The binder covers a largely helical surface of ComE operon protein 1 from Vibrio, where lysine-rich helices are joined by short, glycine-containing loops. The target sequence, which may represent a single domain of the protein, is: MFNMKWILTLCLFVFAPFSMAADSATDKYEGIEITVNINTATAEEIATMLKGIGEKKAQSIVDYREEHGPFKTAADLKSVKGIGEATVKKNEDRILL

The binder is an antibody Fv, with the starting sequences: VH: QVQLVQSGAEVKKPGASVKVSCKASGYDFTEYALNWVRQAPGQGLEWMGWIHAGNGFTDYAQKVQGRVTMTADTSTSTAYMDLRSLRSDDTAVYYCARENDETSGNAFDVWGQGTTVTVSS VL: DIVMTQTPLSLSVTPGQPASISCKSSQSLLGYFGSNLLYWYLQKPGQPPQLLIYEASNRFSGVPDRFSGSGSGTDFTLKISRVEAEDVGIYYCMQTYWLPLTFGQGTKVEIK

Folding the sequences together gives this model.
């Protein structure tokens, strides 16, 4: 039994019968609109939910907001080391402030 | 130094599958996306998709959607591109490339040497 | 899909003379951070592509200053102030504004 990898699959499976194959789900939340509040989310949540952002970059986001205060716009992410504009653009539908 | 080393050339028949590997060294594999780009003989570059090695996110070009799976093994710092149901127009050189959003504005700053895949009946 | 159109598709240049390559996108590549998400690569014969210019105008580390990129929005230009023998190959523009990532058709540069 796979723990977190099955949660989104089980949610989608509720619209169809529960009991999907054990390893059919990814650890992405496919089929569910995902948004992340970058001012309140943990580094782990950011790294899990934002495309192209691993644990190190996610921690840099958290460190930046703790040192400089909350982000006011998505454009403020350009001040975080290792965050390129194309990476932010890939996540434009996922980022909340 | 940052390096991407790809697996060797492959000759396949139509309907088969191919799995190309891309071994990374010299950087934190889990912090960067890897993009796959192919080039048919005498043709230009065609983007196939990307994977982020740290969290497993992928996006695929619509043309290969449903036939391609991109994976990453963090224990060996190796990315894979698995292309199934091969057709003769899949004959190409396949490149992996690192996307560097830290210093190069999301450019593909390091490329593998390329893997030639020939699909012939 | 964003269509990237390069002109010319082929260019023969006398050594030491300038070269100019146009790349036009079917829509603006200007991001909301103010960056133009346009990139130039050179593919020398028998080699993988190599990065020259990122975000329209920034030279990648180690790229000679005879290479320059300019433009904004939909119209971009790569210039080589004095073409050298080592500059022979195919030049590609690429956009990262929208998936799928797309390249221009390529511009082959030769020495005559």
């Amino acid at each position: 039994m796979f723990n977190m990898k099955w949660i989104l699959t089980l949610c989608l499976f509720v619209f169809a019968p529960f009991s999907m194959a054990a390893d059919s789900a990814t650890d992405k939340y496919e089929g569910i609109e995902i948004t992340v509040n970058i001012n309140t989310a943990t580094a782990e949540e950011i790294a899990t939910m934002l495309k192209g952002i691993g644990e190190k970059k996610a921690q840099s986001i958290v460190d930046y907001r703790e040192e400089h205060g909350p982000f006011k716009t998505a454009a403020d992410l350009k001040s975080v080391k290792g965050i390129g504009e194309a990476t932010v653009k890939k996540n434009e539908d996922r980022i909340l402030l | 130094q940052v390096q991407l080393v790809q697996s060797g050339a492959e000759v396949k028949k139509p309907g088969a599958s191919v799995k190309v590997s891309c071994k990374a060294s010299g950087y934190d594999f889990t912090e960067y996306a890897l993009n796959w780009v192919r080039q048919a003989p005498g043709q230009g570059l065609e983007w196939m998709g990307w994977i982020h090695a740290g969290n497993g996110f992928t996006d695929y070009a619509q043309k290969v959607q449903g036939r391609v799976t991109m994976t990453a093994d963090t224990s060996t710092s190796t990315a894979y591109m698995d292309l199934r149901s091969l057709r003769s127009d899949d004959t190409a050189v396949y490149y992996c490339a690192r996307e560097n959003d830290e210093t190069s504005g999301n450019a593909f700053d390091v490329w593998g040497q390329g893997t030639t895949v020939t699909v012939s009946s | 899909d964003i269509v990237m159109t390069q002109t010319p598709l082929s260019l023969s240049v006398t050594p030491g003379q300038p070269a100019s390559i146009s790349c036009k996108s079917s829509q603006s590549l200007l991001g909301y951070f103010g960056s133009n998400l346009l990139y130039w690569y050179l593919q020398k014969p028998g080699q993988p592509p190599q990065l020259l210019i990122y975000e329209a105008s920034n030279r990648f580390s180690g790229v000679p200053d005879r290479f320059s990129g300019s433009g904004s929005g939909t119209d971009f230009t790569l210039k080589i102030s004095r073409v050298e023998a080592e500059d022979v190959g195919i030049y590609y523009c690429m956009q990262t504004y929208w998936l799928p990532l797309t390249f221009g058709q390529g511009t082959k540069v030769e020495i005559k």

All structures and binding outcomes here are computed, reflecting a model's assessment of the interface rather than any measurement. Numbering is sequential along each chain; binder residues are marked VH or VL, and unmarked residues belong to the target. Each variant makes one swap in the best design so far, the incumbent, and is compared with it.

Owing to VH p.His52Phe, in CDR-H2, the complex is predicted to strengthen. The starting design has no reliable placement on the target, so the histidine's contacts are unknown. The phenylalanine lies against the loop of Gly52, Ile53 and Gly54. Glycines leave the backbone exposed, which plausibly suits a flat, apolar ring better than a smaller, polar one. This variant becomes the incumbent.

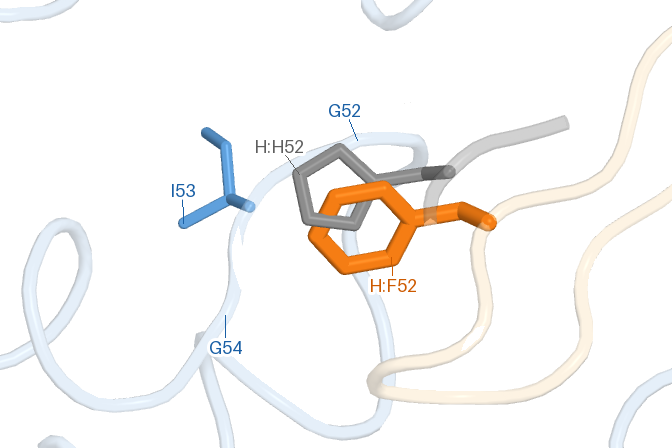
VH p.His52Phe, with the old side chain in gray, the new one in orange, and target Gly52, Ile53 and Gly54 in blue. Throughout, dashed lines are the polar contacts of just the one model drawn; the discussion ignores those that don't recur across predictions.

Per the model, binding after VH p.Leu34Met, in CDR-H1, moves neither up nor down to any clear degree. Neither residue makes a lasting contact with the target, so an exchange between similarly sized hydrophobic side chains probably leaves the interface alone. Leucine stays.

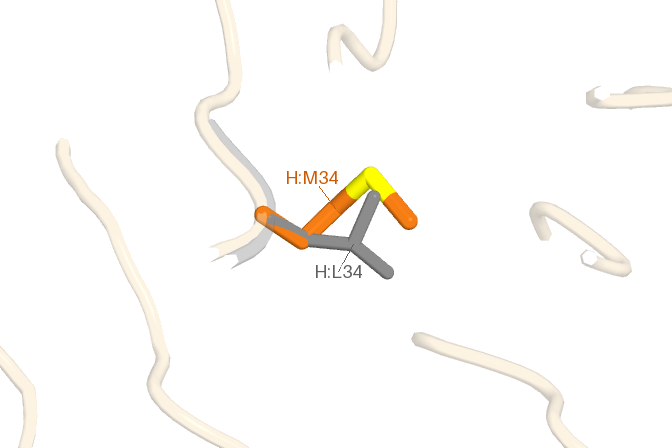
VH p.Leu34Met, with no target residue near enough to be drawn.

The next variant models VL p.Thr96Asn, in CDR-L3, and the swap appears to enhance binding. Threonine only grazes Ala86, whereas asparagine settles against it. The amide extends farther from the backbone, which may help close a gap beside this small helical residue. The swap is carried forward.

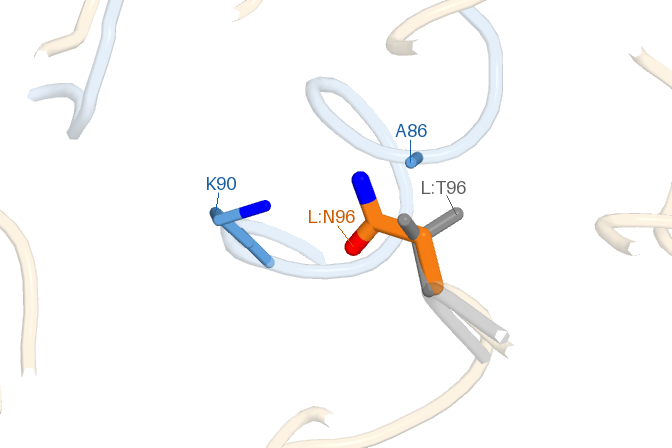
VL p.Thr96Asn beside target Ala86 and Lys90.

With VL p.Phe33Thr, in CDR-L1, the predicted complex stays about as strong as before. Phenylalanine rests on Ala75, Lys78 and Glu85. Threonine keeps only the packing against Lys78, but retains the hydrogen bond from its backbone to Glu85 and adds one from its side chain. The polar gain may offset the lost surface. The incumbent stands.

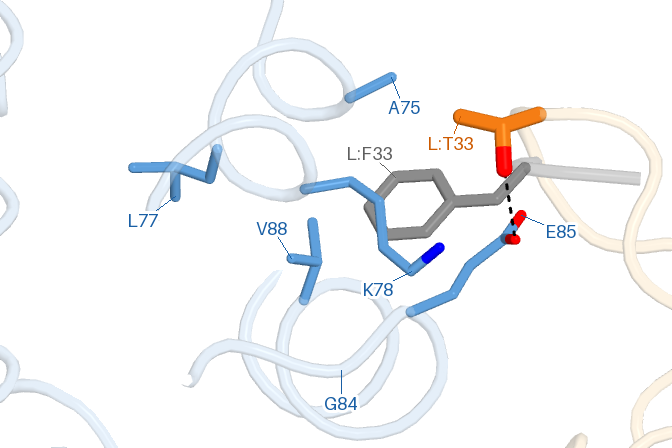
VL p.Phe33Thr among target Ala75, Leu77, Lys78, Gly84, Glu85 and Val88.

Computed binding after VH p.Phe52Leu moves sharply downward relative to the incumbent. Leucine still meets Gly52 and Ile53 but no longer reaches Gly54. Elsewhere, VH Trp50 loses its packing against Lys90, while VH Glu31 gains a hydrogen bond to the Lys57 backbone. Hydrophobicity alone seems insufficient here without a ring broad enough to span the loop, and phenylalanine is retained.

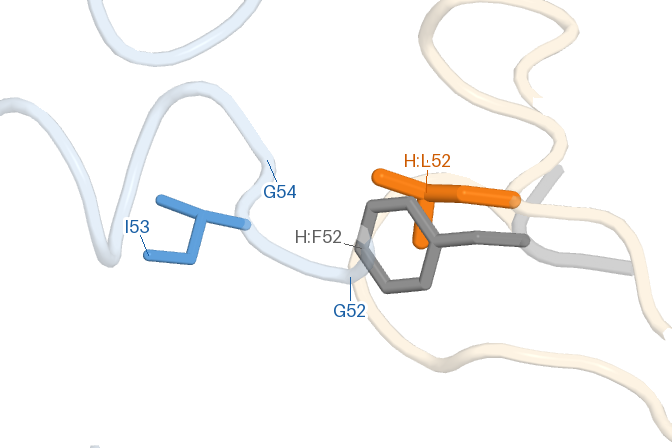
VH p.Phe52Leu beside target Gly52, Ile53 and Gly54.

What is modeled next is VL p.Tyr32Lys, in CDR-L1, and it appears to impair binding. Both residues bond to Glu85 through their backbone, and the tyrosine's hydrogen bond to Glu92 becomes a salt bridge. An ion pair need not be a gain: it may fail to repay the cost of desolvating and ordering a flexible lysine on an already lysine-rich surface. The swap is set aside.

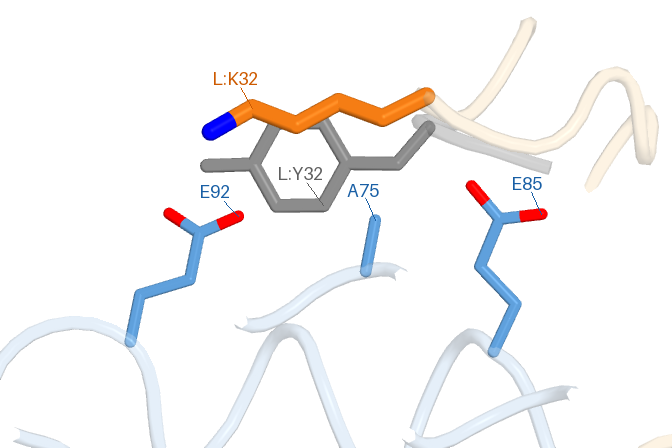
VL p.Tyr32Lys with target Ala75, Glu85 and Glu92.

Owing to VL p.Tyr97Leu, in CDR-L3, the modeled complex strengthens. Both side chains lie against Lys89, and the neighboring VL Asn96 loses its packing against Ala86, so the contacts do not explain the gain. Leucine may simply fit the aliphatic stem of the lysine more easily. This variant becomes the incumbent.

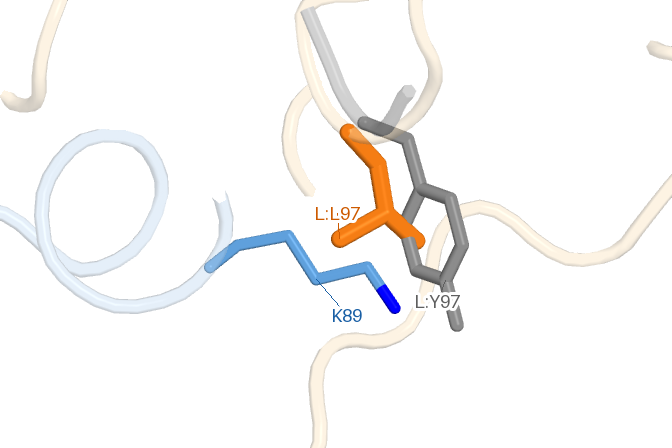
VL p.Tyr97Leu beside target Lys89.

Per the model, binding after VH p.Phe52Gln falls far below that of the incumbent. Glutamine keeps Gly52 but gives up Ile53 and Gly54, and VH Asn55 loses its hydrogen bond to the Ile53 backbone. New packing between VH Glu102 and Lys57 does not compensate. Taken with histidine and leucine, glutamine suggests that this loop favors a partner both broad and apolar. Phenylalanine stays.

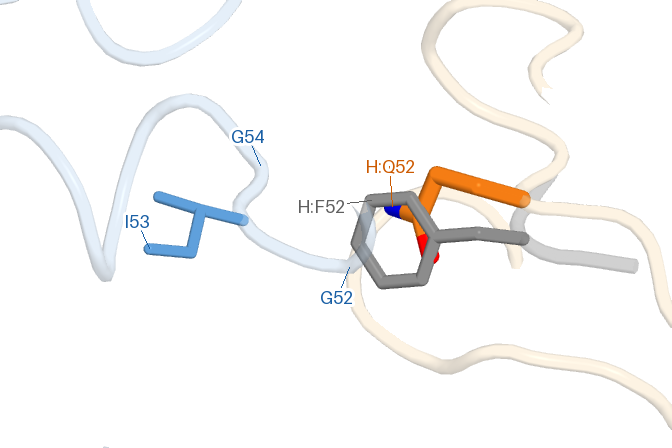
VH p.Phe52Gln beside target Gly52, Ile53 and Gly54.

VL p.Tyr32Lys is modeled again, now alongside VL Leu97, and it again appears to impair binding. The bond from its backbone to Glu85 persists, no salt bridge to Glu92 forms this time, and VH Glu102 gains contact with Lys57. These contacts do not account for the loss, but the same outcome in both backgrounds supports a preference for tyrosine, which is kept.

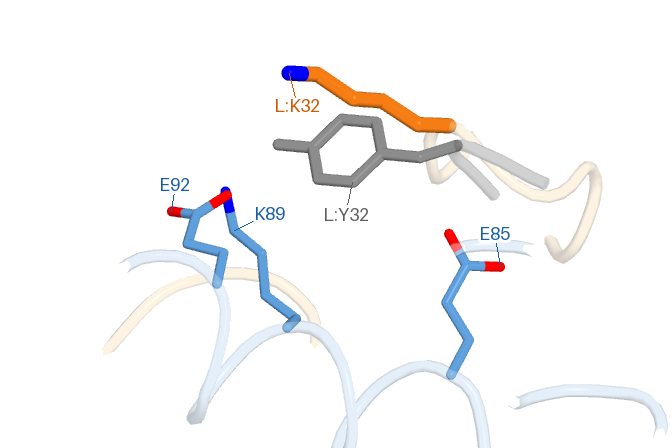
VL p.Tyr32Lys with target Glu85, Lys89 and Glu92.

As a result of VH p.Asn55Met, in CDR-H2, the complex is expected to weaken. Asparagine hydrogen-bonds to the backbone of Ala47, Leu50 and Ile53, whereas methionine merely leans on Thr48. VH Phe57 also parts from Arg94, and VL Ser35 loses its hydrogen bonds to Glu85. The exposed target backbone probably needs a compact polar partner, which a thioether cannot provide. The incumbent is unchanged.

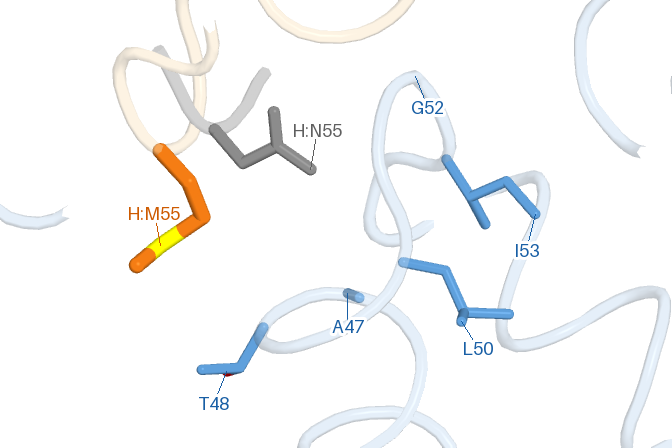
VH p.Asn55Met among target Ala47, Thr48, Leu50, Gly52 and Ile53.

Predicted binding after VL p.Trp98Phe, in CDR-L3, remains roughly level with the incumbent. Tryptophan presses against Lys89, which the smaller ring only brushes, and VL Ser35 loses a side-chain hydrogen bond to Glu85. Neither interaction seems decisive, and tryptophan remains in place.

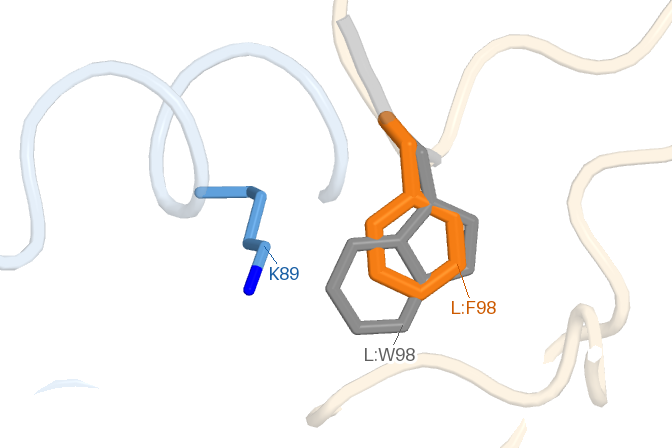
VL p.Trp98Phe beside target Lys89, with the old binder superimposed on the new pose.

Owing to VL p.Phe33Lys, the computed complex weakens greatly. Lysine keeps the packing against Ala75, Lys78 and Glu85 and adds a salt bridge to Asp76, but loses Val88 and the bond from its own backbone to Lys78. The binder shifts on the target, and the VL Ser35 backbone releases Glu85. Since threonine is tolerated in an earlier background, loss of the ring is an unlikely sole cause; a long, positive side chain near Lys78 is the more plausible problem. The swap is dropped.

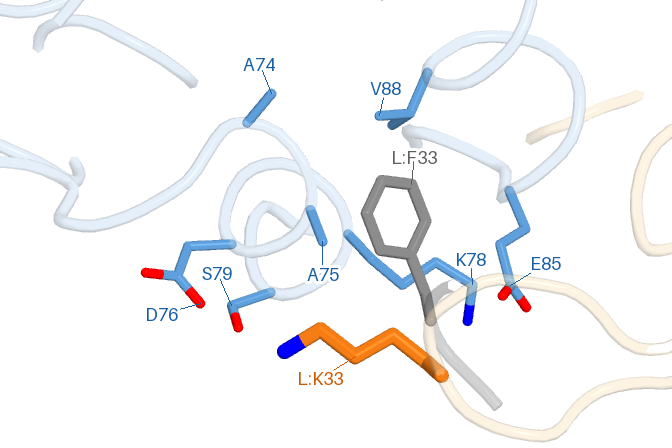
VL p.Phe33Lys among target residues including Ala75, Asp76, Lys78, Glu85 and Val88.

In the model, binding after VH p.Asn106His, in CDR-H3, moves downward. Both residues sit against Gly84 and Ala86 and bond to the backbone of Glu85 and Ala86. Histidine, however, replaces the hydrogen bond to Thr87 with simple packing, and the salt bridge between VH Glu99 and Lys90 disappears. The bulkier ring may disturb a closely fitted polar network. Asparagine is retained.

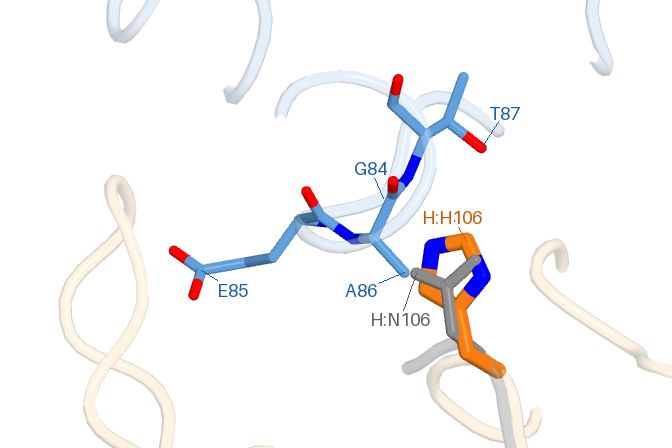
VH p.Asn106His with target Gly84, Glu85, Ala86 and Thr87.

What is modeled in this case is VH p.Ala33Ile, in CDR-H1, and it appears to enhance binding. Alanine has no persistent contact, while isoleucine reaches Gly52 and Lys90, probably filling space between them. CDR-H2 also adjusts. VH Asn55 trades its bond to the Ile53 backbone for one to the Thr48 backbone and packs against that residue, VH Gly56 forms a backbone-to-backbone bond with Ala25, and VH Phe57 leaves Leu50. The swap is carried forward.

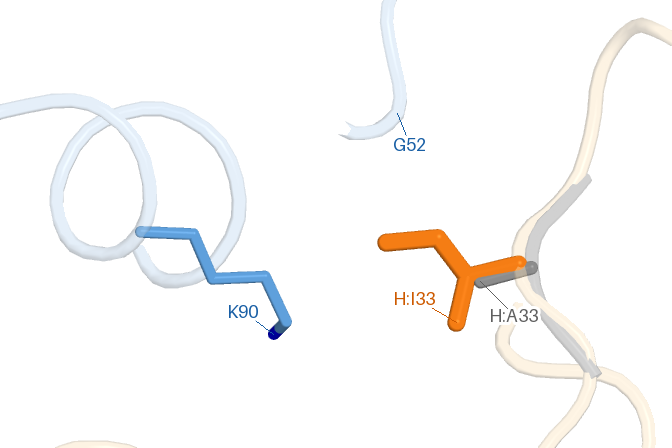
VH p.Ala33Ile with target Gly52 and Lys90, the old binder superimposed on the new pose.

With VL p.Phe33Tyr, the complex is predicted to hold much as before. Either ring contacts Ala75, Leu77, Lys78, Gly84, Glu85 and Val88. Tyrosine adds hydrogen bonds to the backbone of Leu77, Lys78 and Ile83, and from its own backbone to Lys78, while the VL Gly34 backbone engages Glu85. The new bonds may only repay the cost of removing the hydroxyl from water. Phenylalanine stays.

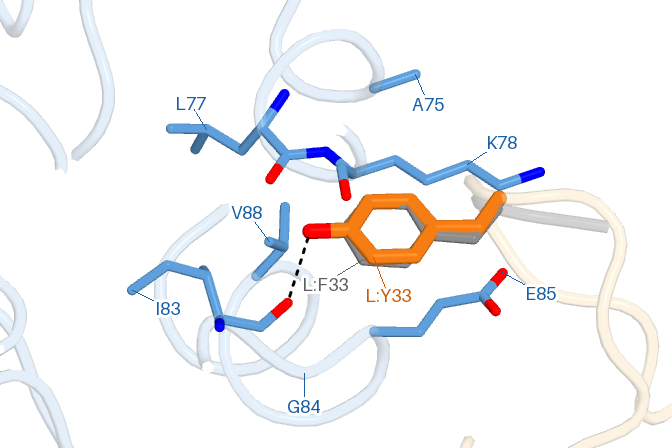
VL p.Phe33Tyr among target Ala75, Leu77, Lys78, Ile83, Gly84, Glu85 and Val88.

The best design of the series combines VH p.Ala33Ile and p.His52Phe with VL p.Thr96Asn and p.Tyr97Leu. It ranks far above the start in predicted binding, and its interface is modeled with confidence. Its sequences are: VH: QVQLVQSGAEVKKPGASVKVSCKASGYDFTEYILNWVRQAPGQGLEWMGWIFAGNGFTDYAQKVQGRVTMTADTSTSTAYMDLRSLRSDDTAVYYCARENDETSGNAFDVWGQGTTVTVSS VL: DIVMTQTPLSLSVTPGQPASISCKSSQSLLGYFGSNLLYWYLQKPGQPPQLLIYEASNRFSGVPDRFSGSGSGTDFTLKISRVEAEDVGIYYCMQNLWLPLTFGQGTKVEIK

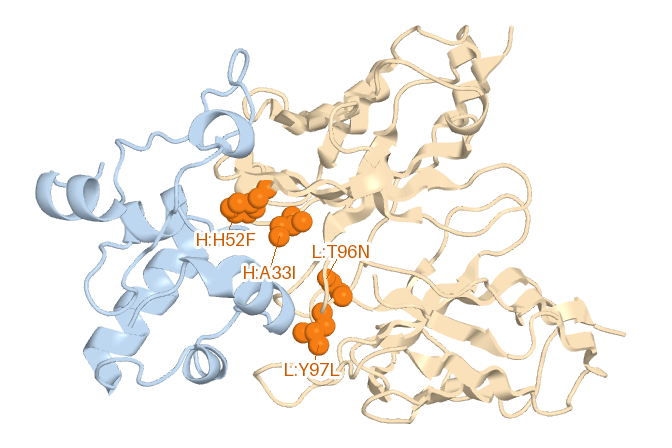
The whole final complex, with the target in pale blue, the binder in pale orange, and side chains that differ from the start as orange spheres.

Against this target, the predictions favor a binder that covers both the loop from Gly52 to Gly54 and the helix bearing Glu85 and Lys90. At the loop, they favor a broad apolar ring at VH 52, a branched hydrophobic residue at VH 33 and a small amide at VH 55. At the helix, they favor asparagine at VH 106 and VL 96, tyrosine at VL 32 and leucine at VL 97. VL 33 accepts phenylalanine, tyrosine or threonine, and VL 98 and VH 34 tolerate the conservative swaps tried.

The modeled interface also includes extensive packing by VH Phe57 and salt bridges from VH Asp28, Asp59, Glu99 and Asp101 to target Lys56, Lys51, Lys90 and Lys57, respectively, although no variant tests these positions. The predictions argue against leucine or glutamine at VH 52, against methionine at VH 55 or histidine at VH 106, and against lysine at VL 32 or VL 33, even where it can form a salt bridge.